The starting design is an antibody Fv that sits against the helices of a bacterial HTH luxR-type domain-containing protein, gripping them with loops from both its heavy chain (HC) and its light chain (LC). Every statement about binding here rests on computed structures and scores, and none on experiment.

The target sequence: MNSETTKPTQPSPLTRQEHNLLVQLAEGSTRTQVAKAWDISVSRVNLLMREVEKKLGARTTEHAVAIAIRSGWH

The starting design: VH: EVQLVESGGGLVQPGGSLRLSCAASGFTFSNYYMHWVRQAPGKGLEWIGEILPSSGYSNVHEKFKDRFTISVDKAKNSAYLQMNSLRAEDTAVYYCTRSSREVRPREDFFVWGQGTLVTVSS VL: DIQLTQSPSSLSASVGDRVTITCRASESVSDGDDNFLQWYQQKPGKAPKLLIYAASKLASGVPSRFSGSGSGTDFTLTISSLQPEDFATYYCQQSFRALTFGQGTKLEIK

Predicted complex (target, then binder):
Amino acid sequence: MNSETTKPTQPSPLTRQEHNLLVQLAEGSTRTQVAKAWDISVSRVNLLMREVEKKLGARTTEHAVAIAIRSGWH
Amino acid sequence: EVQLVESGGGLVQPGGSLRLSCAASGFTFSNYYMHWVRQAPGKGLEWIGEILPSSGYSNVHEKFKDRFTISVDKAKNSAYLQMNSLRAEDTAVYYCTRSSREVRPREDFFVWGQGTLVTVSS
Amino acid sequence: DIQLTQSPSSLSASVGDRVTITCRASESVSDGDDNFLQWYQQKPGKAPKLLIYAASKLASGVPSRFSGSGSGTDFTLTISSLQPEDFATYYCQQSFRALTFGQGTKLEIK
């Protein structure tokens, strides 16, 4: 029996697009740089990040990254 | 020309381990998700997981997380699938393929390797 | 995981026939702007070949007799006039979440 405290395995609430955005911000890209690289508007990037923060219960990008790392989604 | 070449398949006993390689060429390796997909004989396609070489971010399906690990060597433009505690049900052809890191859909999964056969048998 | 169910599981058809294969997702694979749904052709002993991406966009080098349609949860692959080289197994695949594939549809020659 595993004695380590493990939270129940939960599938990521994020889409692949949302994961990809979070990974690129964690790599140090700005939202503007992501928007340019993906050929989408900054407004679209902001909407995606807002959804990420909502789904993870995060208040900031840095908080969302920290949650992803702790959850093994990094 | 974009190419992916799998290698490292072979015959292995149940409980054994095997490392598969996917050598990539013709593109900026660090900027694409690399994926492993398998197909058991006579069966459909099953996604194993992905890795982004630039960050080392990997995501292995929950079914495989306890036994399989995906890694990269950027200097060799290669992705790896480490498979441990192999079972007969892991017998399959293993493919690598790539996808872009963009939000909008692209011709992702256009390039596949030829596949490498893993046979897990007593 | 998003389950993809293809219909039919297999079919027999003649050269020149119009063929339709459907794929139903257990939840939407659309973000409102794009559908994250692909179609592949696979022949024995070969890697899958991308036919359609984003539900309806034809991949490079794929003949125009192949087309895709649908959105959200319901998708269709159509071959307008079947050719001898089209006898193969066809898979749908979603890339909205952790990747999943349909179970496949085997298209055989009559």
């Amino acid at each position: 029996m595993n004695s380590e405290t493990t939270k129940p395995t939960q599938p990521s609430p994020l889409t692949r697009q949302e994961h990809n955005l979070l990974v690129q911000l964690a790599e140090g890209s700005t939202r503007t740089q992501v928007a340019k690289a993906w050929d989408i508007s900054v407004s679209r990037v902001n909407l995606l990040m807002r959804e990420v923060e909502k789904k993870l219960g995060a208040r900031t990008t840095e908080h969302a990254v920290a949650i992803a790392i702790r959850s093994g989604w990094h | 020309e974009v190419q992916l070449v799998e290698s490292g398949g072979g015959l292995v006993q149940p409980g054994g381990s095997l490392r598969l390689s996917c050598a990539a060429s013709g593109f900026t390796f660090s900027n694409y998700y690399m994926h492993w997909v398998r197909q058991a004989p006579g069966k459909g396609l099953e996604w194993i997981g992905e890795i982004l070489p630039s960050s080392g971010y990997s995501n292995v399906h929950e079914k495989f997380k306890d036994r399989f690990t995906i890694s990269v060597d950027k200097a060799k433009n290669s992705a790896y699938l480490q498979m441990n505690s192999l079972r007969a049900e892991d017998t399959a052809v293993y493919y690598c393929t790539r996808s872009s890191r963009e939000v909008r859909p692209r011709e992702d999964f256009f390039v596949w390797g030829q596949g490498t056969l893993v046979t897990v048998s007593s | 995981d998003i389950q993809l169910t293809q219909s039919p599981s297999s079919l027999s058809a003649s050269v020149g026939d119009r063929v339709t294969i459907t794929c139903r997702a257990s939840e939407s694979v659309s973000d409102g702007d794009d559908n994250f749904l692909q179609w592949y052709q696979q022949k024995p002993g070969k890697a899958p070949k991308l036919l359609i991406y984003a539900a309806s966009k034809l991949a490079s080098g794929v003949p125009s007799r192949f087309s895709g349609s649908g959105s959200g949860t319901d998708f269709t692959l159509t071959i307008s006039s079947l050719q001898p080289e089209d006898f193969a197994t066809y898979y749908c695949q979603q890339s909205f979440r952790a990747l999943t594939f349909g179970q496949g549809t085997k298209l055989e020659i009559k």

Numbering runs sequentially along each chain, without an antibody numbering scheme. Binder residues carry HC or LC, and residues without a prefix belong to the target.

HC CDR-H3 occupies the middle of the site, with HC V103 among Q17, W38, I40 and L48, and HC R101 reaching across to E27. CDR-H2 covers V23, E27 and W73, while HC E50 pairs with R16. On the light chain, the aspartates of CDR-L1 meet R44, and CDR-L3 follows the target from P13 to R16. This design is the first incumbent, the one from which each variant is made and against which it is judged until another outranks it.

The first variant combines HC Y33D and HC L52F. The CDR-H1 tyrosine rests against N20 and hydrogen-bonds to it, while the CDR-H2 leucine only grazes V23 and E27. The variant ranks level with the incumbent, which stays. The aspartate forms a salt bridge with R16 and the phenylalanine lies against N20 and V23. HC H35 also gains a hydrogen bond to R16, and HC Y57 reaches I69. The new contacts may simply offset the lost ones.

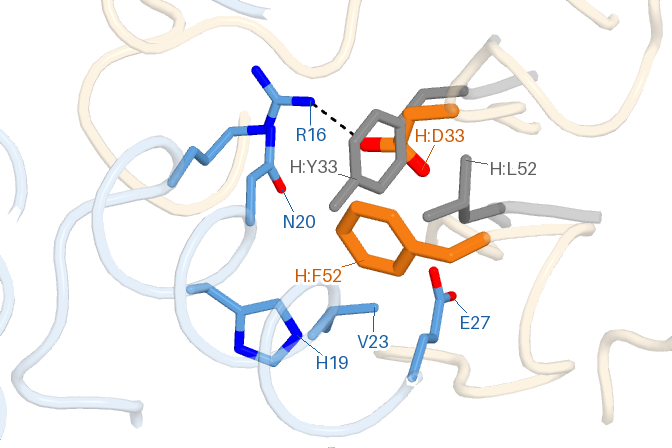
HC Y33D and HC L52F near R16, N20 and V23, with old side chains in gray, new ones in orange and target residues in blue. The close-ups each come from a single predicted structure, whose polar contacts are dashed; the text follows the consensus of the predictions, so the two can differ.

HC R101H changes a busy CDR-H3 residue, which makes a salt bridge with E27, leans on Q24, and has backbone hydrogen bonds with N20, Q24 and W38. Predicted binding is weaker, and the complex cannot be modelled reliably. Histidine is shorter and mostly uncharged, so it probably cannot replace arginine's long, positive reach.

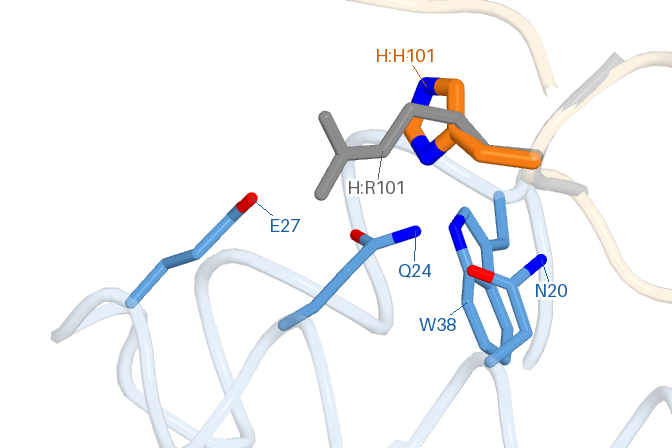
HC R101H, overlaid on the incumbent's pose, with N20, Q24, E27 and W38.

HC R101Q changes the same arginine, together with HC Y57N in CDR-H2, where the tyrosine lies against V23, W73 and H74. This variant ranks lower and finds no dependable placement. Losing the charge or the broad aromatic surface could each account for that.

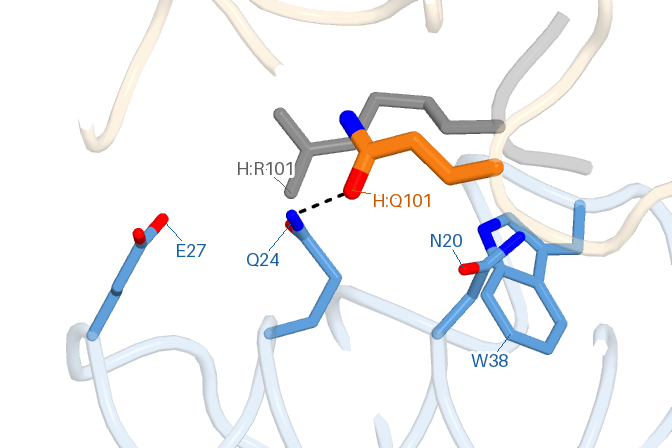
HC R101Q beside N20, Q24, E27 and W38.

On the light chain, LC D31N is paired with LC R97S. The aspartate hydrogen-bonds to Q17 and forms a salt bridge with R44. The arginine hydrogen-bonds to the backbone of P13, though it sits near the like charge of K55. The predicted effect is negative, and the pose is uncertain. Any relief from repulsion near K55 seems too small to pay for what the two residues provided.

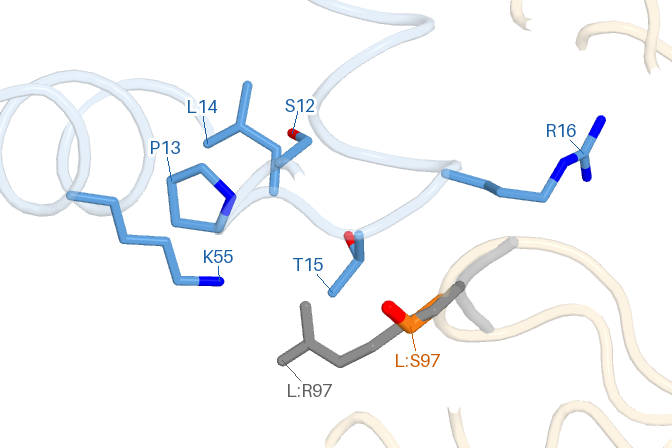
LC R97S, overlaid on the incumbent's pose, with S12 through R16 and K55.

HC R101K and HC E102Q alter the arginine that pairs with E27 and its neighbor, which rests on W38. The score is essentially unchanged, so neither is kept. Lysine retains the Q24 contact and the backbone bond to N20 but not the salt bridge, and glutamine merely brushes N20, A37 and W38. A long, positive side chain may matter more at HC position 101 than that particular ion pair, although the second mutation clouds the comparison.

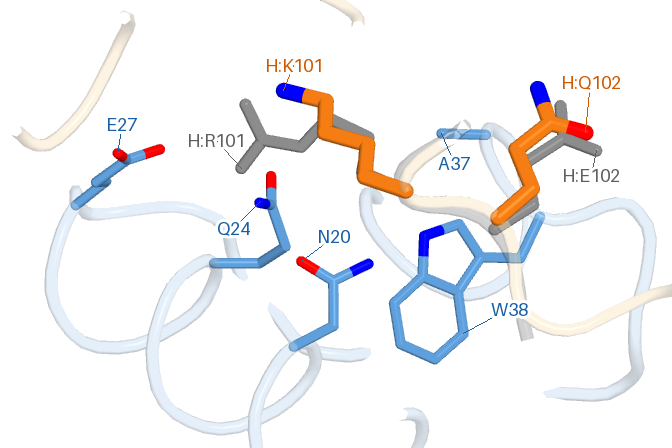
HC R101K and HC E102Q with N20, Q24, E27, A37 and W38.

HC R104Q replaces a CDR-H3 arginine that leans against I40. Predicted binding stays about the same, and the incumbent remains. The glutamine instead hydrogen-bonds to the backbone of W38, which suggests that this position can do without a charge.

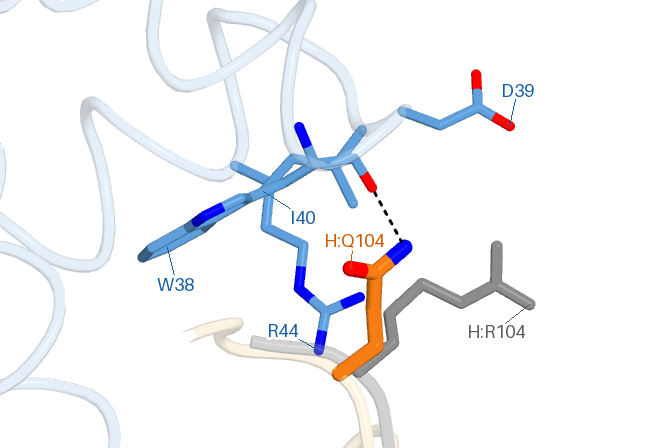
HC R104Q with W38, D39, I40 and R44.

HC E50Y and HC Y57M act on the salt bridge to R16 and on the ring covering V23, W73 and H74. The variant is far inferior by the score, with no trustworthy pose. Tyrosine is bulky and cannot balance the charge of R16, and methionine lacks a flat aromatic face. Either could be responsible.

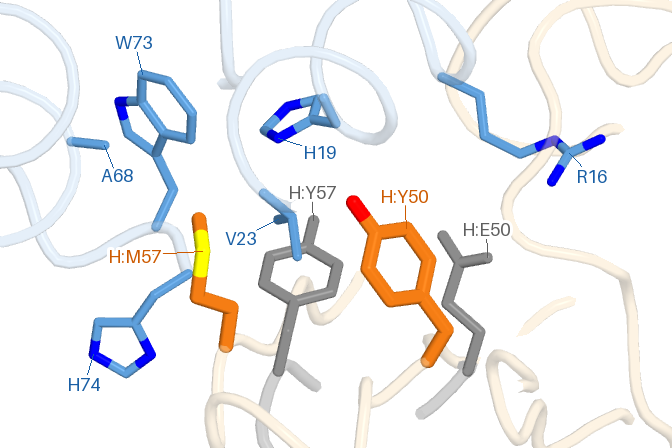
HC E50Y and HC Y57M with R16, H19, V23, W73 and H74.

HC Y57N returns alongside LC R97L, changing the contacts with the W73 patch and the P13 backbone together. The variant ranks much lower, and its placement is unresolved. Leucine's side chain cannot donate a hydrogen bond, and asparagine covers little hydrophobic surface. Every variant so far without HC Y57 has lost ground, but always with a second mutation.

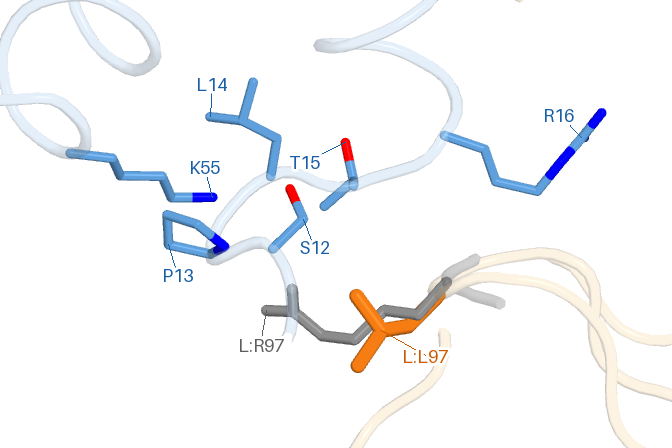
LC R97L, overlaid on the incumbent's pose, with S12 through R16 and K55.

HC Y33F removes the hydroxyl from the tyrosine bonded to N20, while LC D31T replaces the aspartate that meets Q17 and R44. Predicted binding weakens, and no reliable complex emerges. Both mutations plausibly cost polar contacts. This is the second decline that involves neutralizing LC D31, hinting that R44 favors an acid there.

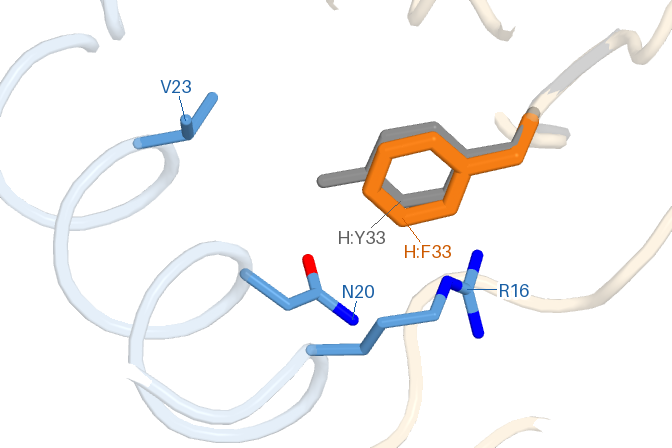
HC Y33F, overlaid on the incumbent's pose, with R16, N20 and V23.

HC S54T and LC F36I change a CDR-H2 serine that hydrogen-bonds to E27 and a CDR-L1 ring that sits against Q17. The pair is inferior by the score and leaves the pose in doubt. Threonine keeps a hydroxyl but adds a methyl that might crowd the loop, and isoleucine offers Q17 no flat face. Their effects cannot be separated.

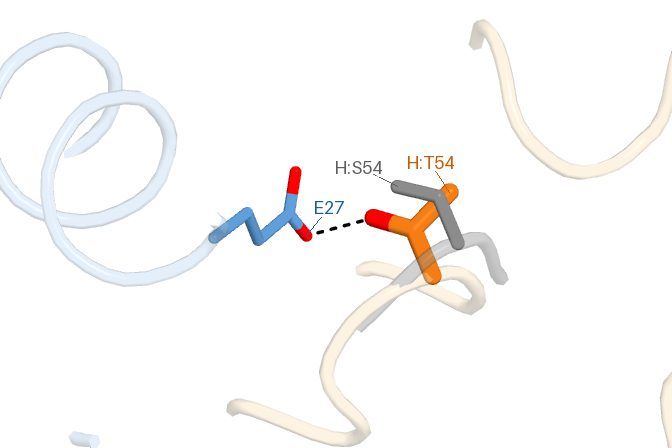
HC S54T next to E27.

HC S55L and LC F36W come a little later; first, LC F96W and LC L99R change CDR-L3. The phenylalanine touches T15 and shares a backbone hydrogen bond with R16, and the leucine lies along R16. The predicted effect is negative, with no convincing placement. A new positive charge beside R16 is a likely liability, though the larger ring could also disturb the backbone pairing.

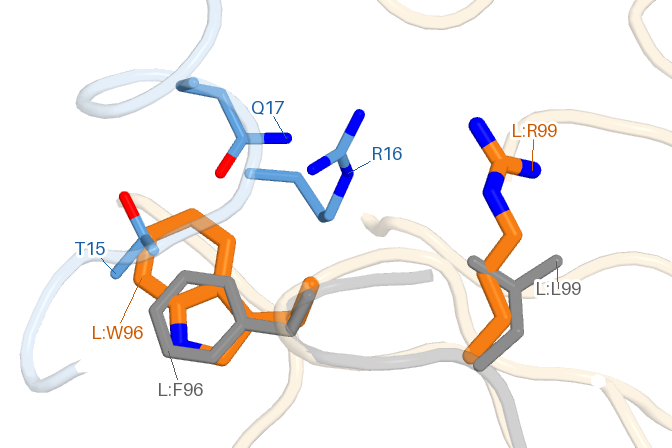
LC F96W and LC L99R with T15, R16 and Q17.

HC S55L replaces a serine that touches E27 and hydrogen-bonds to it through both backbone and side chain, and LC F36W enlarges the ring against Q17. This variant ranks higher and becomes the incumbent, carrying both mutations forward. Leucine lies across V23, E27 and W73, while tryptophan keeps the Q17 contact. HC Y33 and HC Y57 now reach H19, and HC V103 reaches L21, although HC R101 loses its backbone bond to N20 and its packing against Q24. Covering more nonpolar surface probably outweighs the lost hydrogen bonds, but neither mutation can take the credit alone.

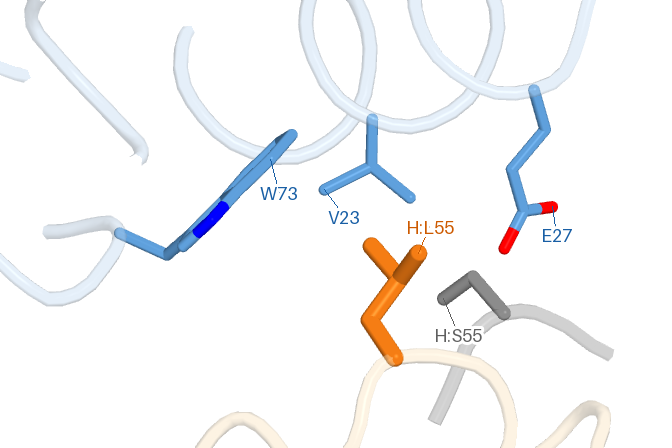
HC S55L with V23, E27 and W73.

HC Y33I and HC R104P change the tyrosine, now bonded to both H19 and N20, and the arginine against I40. Predicted binding is much weaker, and the pose cannot be trusted. Isoleucine has no polar group to offer, and proline may distort CDR-H3. Since glutamine was tolerated at HC position 104, the lost charge is an unlikely explanation.

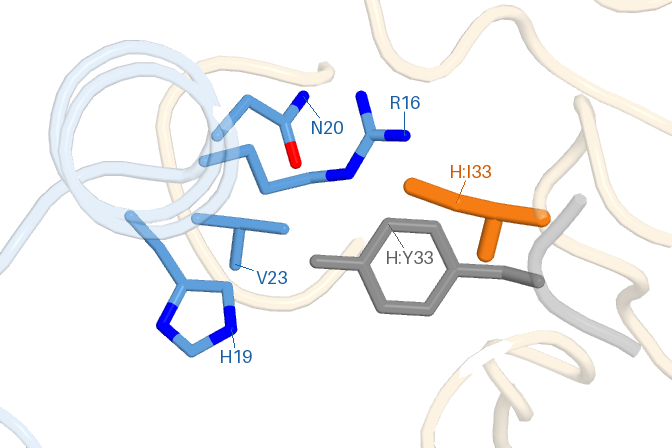
HC Y33I with R16, H19, N20 and V23.

HC N59M changes a CDR-H2 residue that has no consistent contact with the target. It ranks lower. Methionine makes no lasting contact either, but LC L99 loses touch with R16 while HC Y33 settles against H19. The effect may be indirect, and the contacts do not clearly explain it.

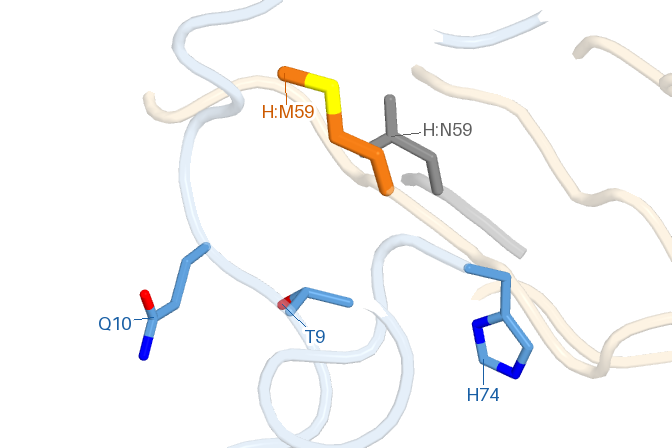
HC N59M with T9, Q10 and H74.

HC V103L lengthens the CDR-H3 residue that sits among Q17, L21 and W38, with a backbone hydrogen bond to Q17. The variant is far superior by the score and becomes the new incumbent. Leucine keeps all of those contacts and also reaches N20, V34 and I40. This single mutation isolates the gain, and the likely reason is that leucine fills a largely hydrophobic pocket that valine only partly occupied.

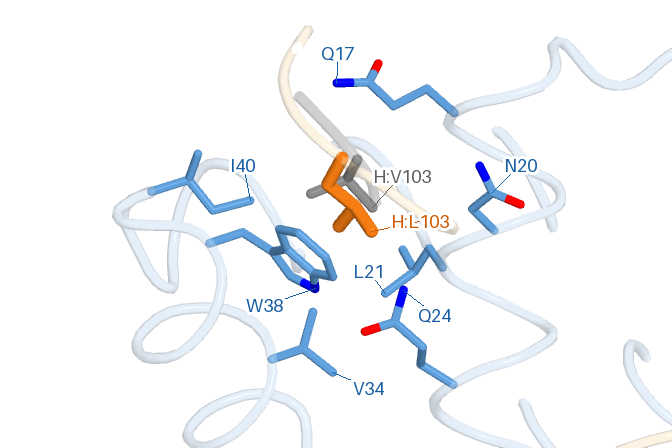
HC V103L among Q17, N20, L21, V34, W38 and I40.

LC S95G and LC R97K alter a CDR-L3 serine at the fringe of R16 and the arginine bonded to the P13 backbone. The predicted effect is strongly negative. Glycine still only skims R16, while lysine rests on T15 without the P13 bond, and HC R104 gains a salt bridge with D39. Charge alone may not substitute for arginine's hydrogen bonding, or glycine may loosen the loop.

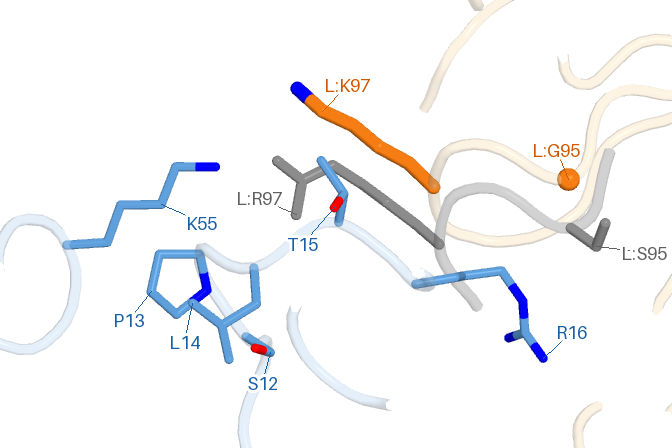
LC S95G and LC R97K with S12 through R16 and K55.

HC S100L and HC R101E change a CDR-H3 serine that grazes N20 and the arginine that pairs with E27 and has a backbone bond to Q24. The variant ranks far lower. Neither new residue holds a contact, and the pose shifts. HC Y33 and HC L55 reach Q24, HC Y57 trades W73 for V23, HC L52 leaves V23, and HC S54 loses its bond to E27. Repulsion between the new glutamate and E27 is a plausible cause, though the leucine's bulk may contribute.

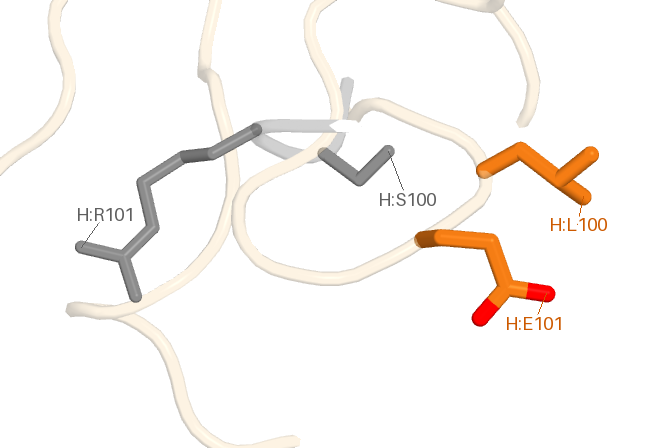
HC S100L and HC R101E, with the earlier binder overlaid on the new pose and no target residue near enough to draw.

LC S95D puts an acid in place of the serine that lightly touches R16. Predicted binding is far weaker, and the complex has no reliable pose. An aspartate near an arginine looks attractive, but it might crowd the loop or clash with the charge of HC E50, which already pairs with R16. The contacts cannot settle the question.

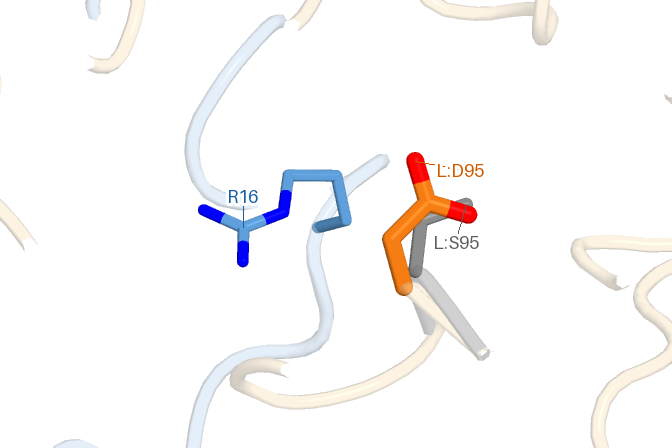
LC S95D near R16.

The best design overall carries HC S55L, HC V103L and LC F36W. It ranks far higher than the start, and its predicted interface is moderately confident.

The final sequence: VH: EVQLVESGGGLVQPGGSLRLSCAASGFTFSNYYMHWVRQAPGKGLEWIGEILPSLGYSNVHEKFKDRFTISVDKAKNSAYLQMNSLRAEDTAVYYCTRSSRELRPREDFFVWGQGTLVTVSS VL: DIQLTQSPSSLSASVGDRVTITCRASESVSDGDDNWLQWYQQKPGKAPKLLIYAASKLASGVPSRFSGSGSGTDFTLTISSLQPEDFATYYCQQSFRALTFGQGTKLEIK

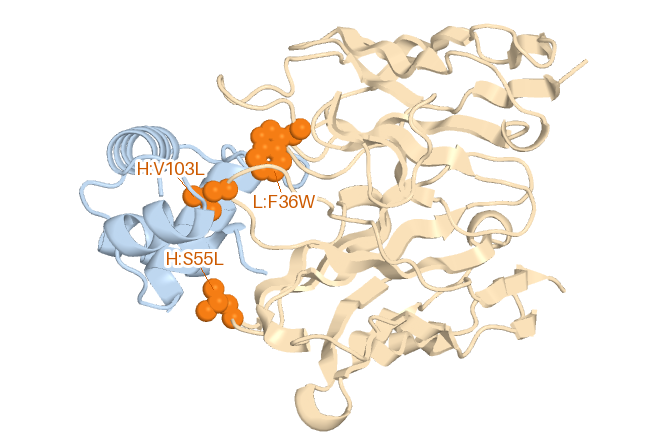
The whole final complex, with the target in pale blue, the binder in pale orange and the side chains that differ from the start as orange spheres.

The predictions most clearly favor filling the pocket lined by L21, V34, W38 and I40, where leucine at HC position 103 outdoes valine. They also favor hydrophobic cover for V23 and W73, supplied by HC L55 with HC L52 and HC Y57, and a broad ring such as LC W36 against Q17. That evidence comes from paired mutations and is less direct.

Around this core, the favored designs match the target's charges and polar groups. HC E50 meets R16, LC D31 and LC D33 meet R44, and a long, positive residue at HC position 101 faces E27, which also bonds to HC S54. A polar side chain appears preferable at HC position 33, while HC position 104 accepts arginine or glutamine. In CDR-L3, the predictions support keeping LC F96 and LC L99 along T15 and R16, and LC R97 at the P13 backbone despite nearby K55.

They argue against placing like charges opposite E27 or R16, removing the ring of HC Y57, or putting proline at HC position 104. They also caution against treating lightly engaged positions as free to change, since single mutations at both HC N59 and LC S95 weaken predicted binding.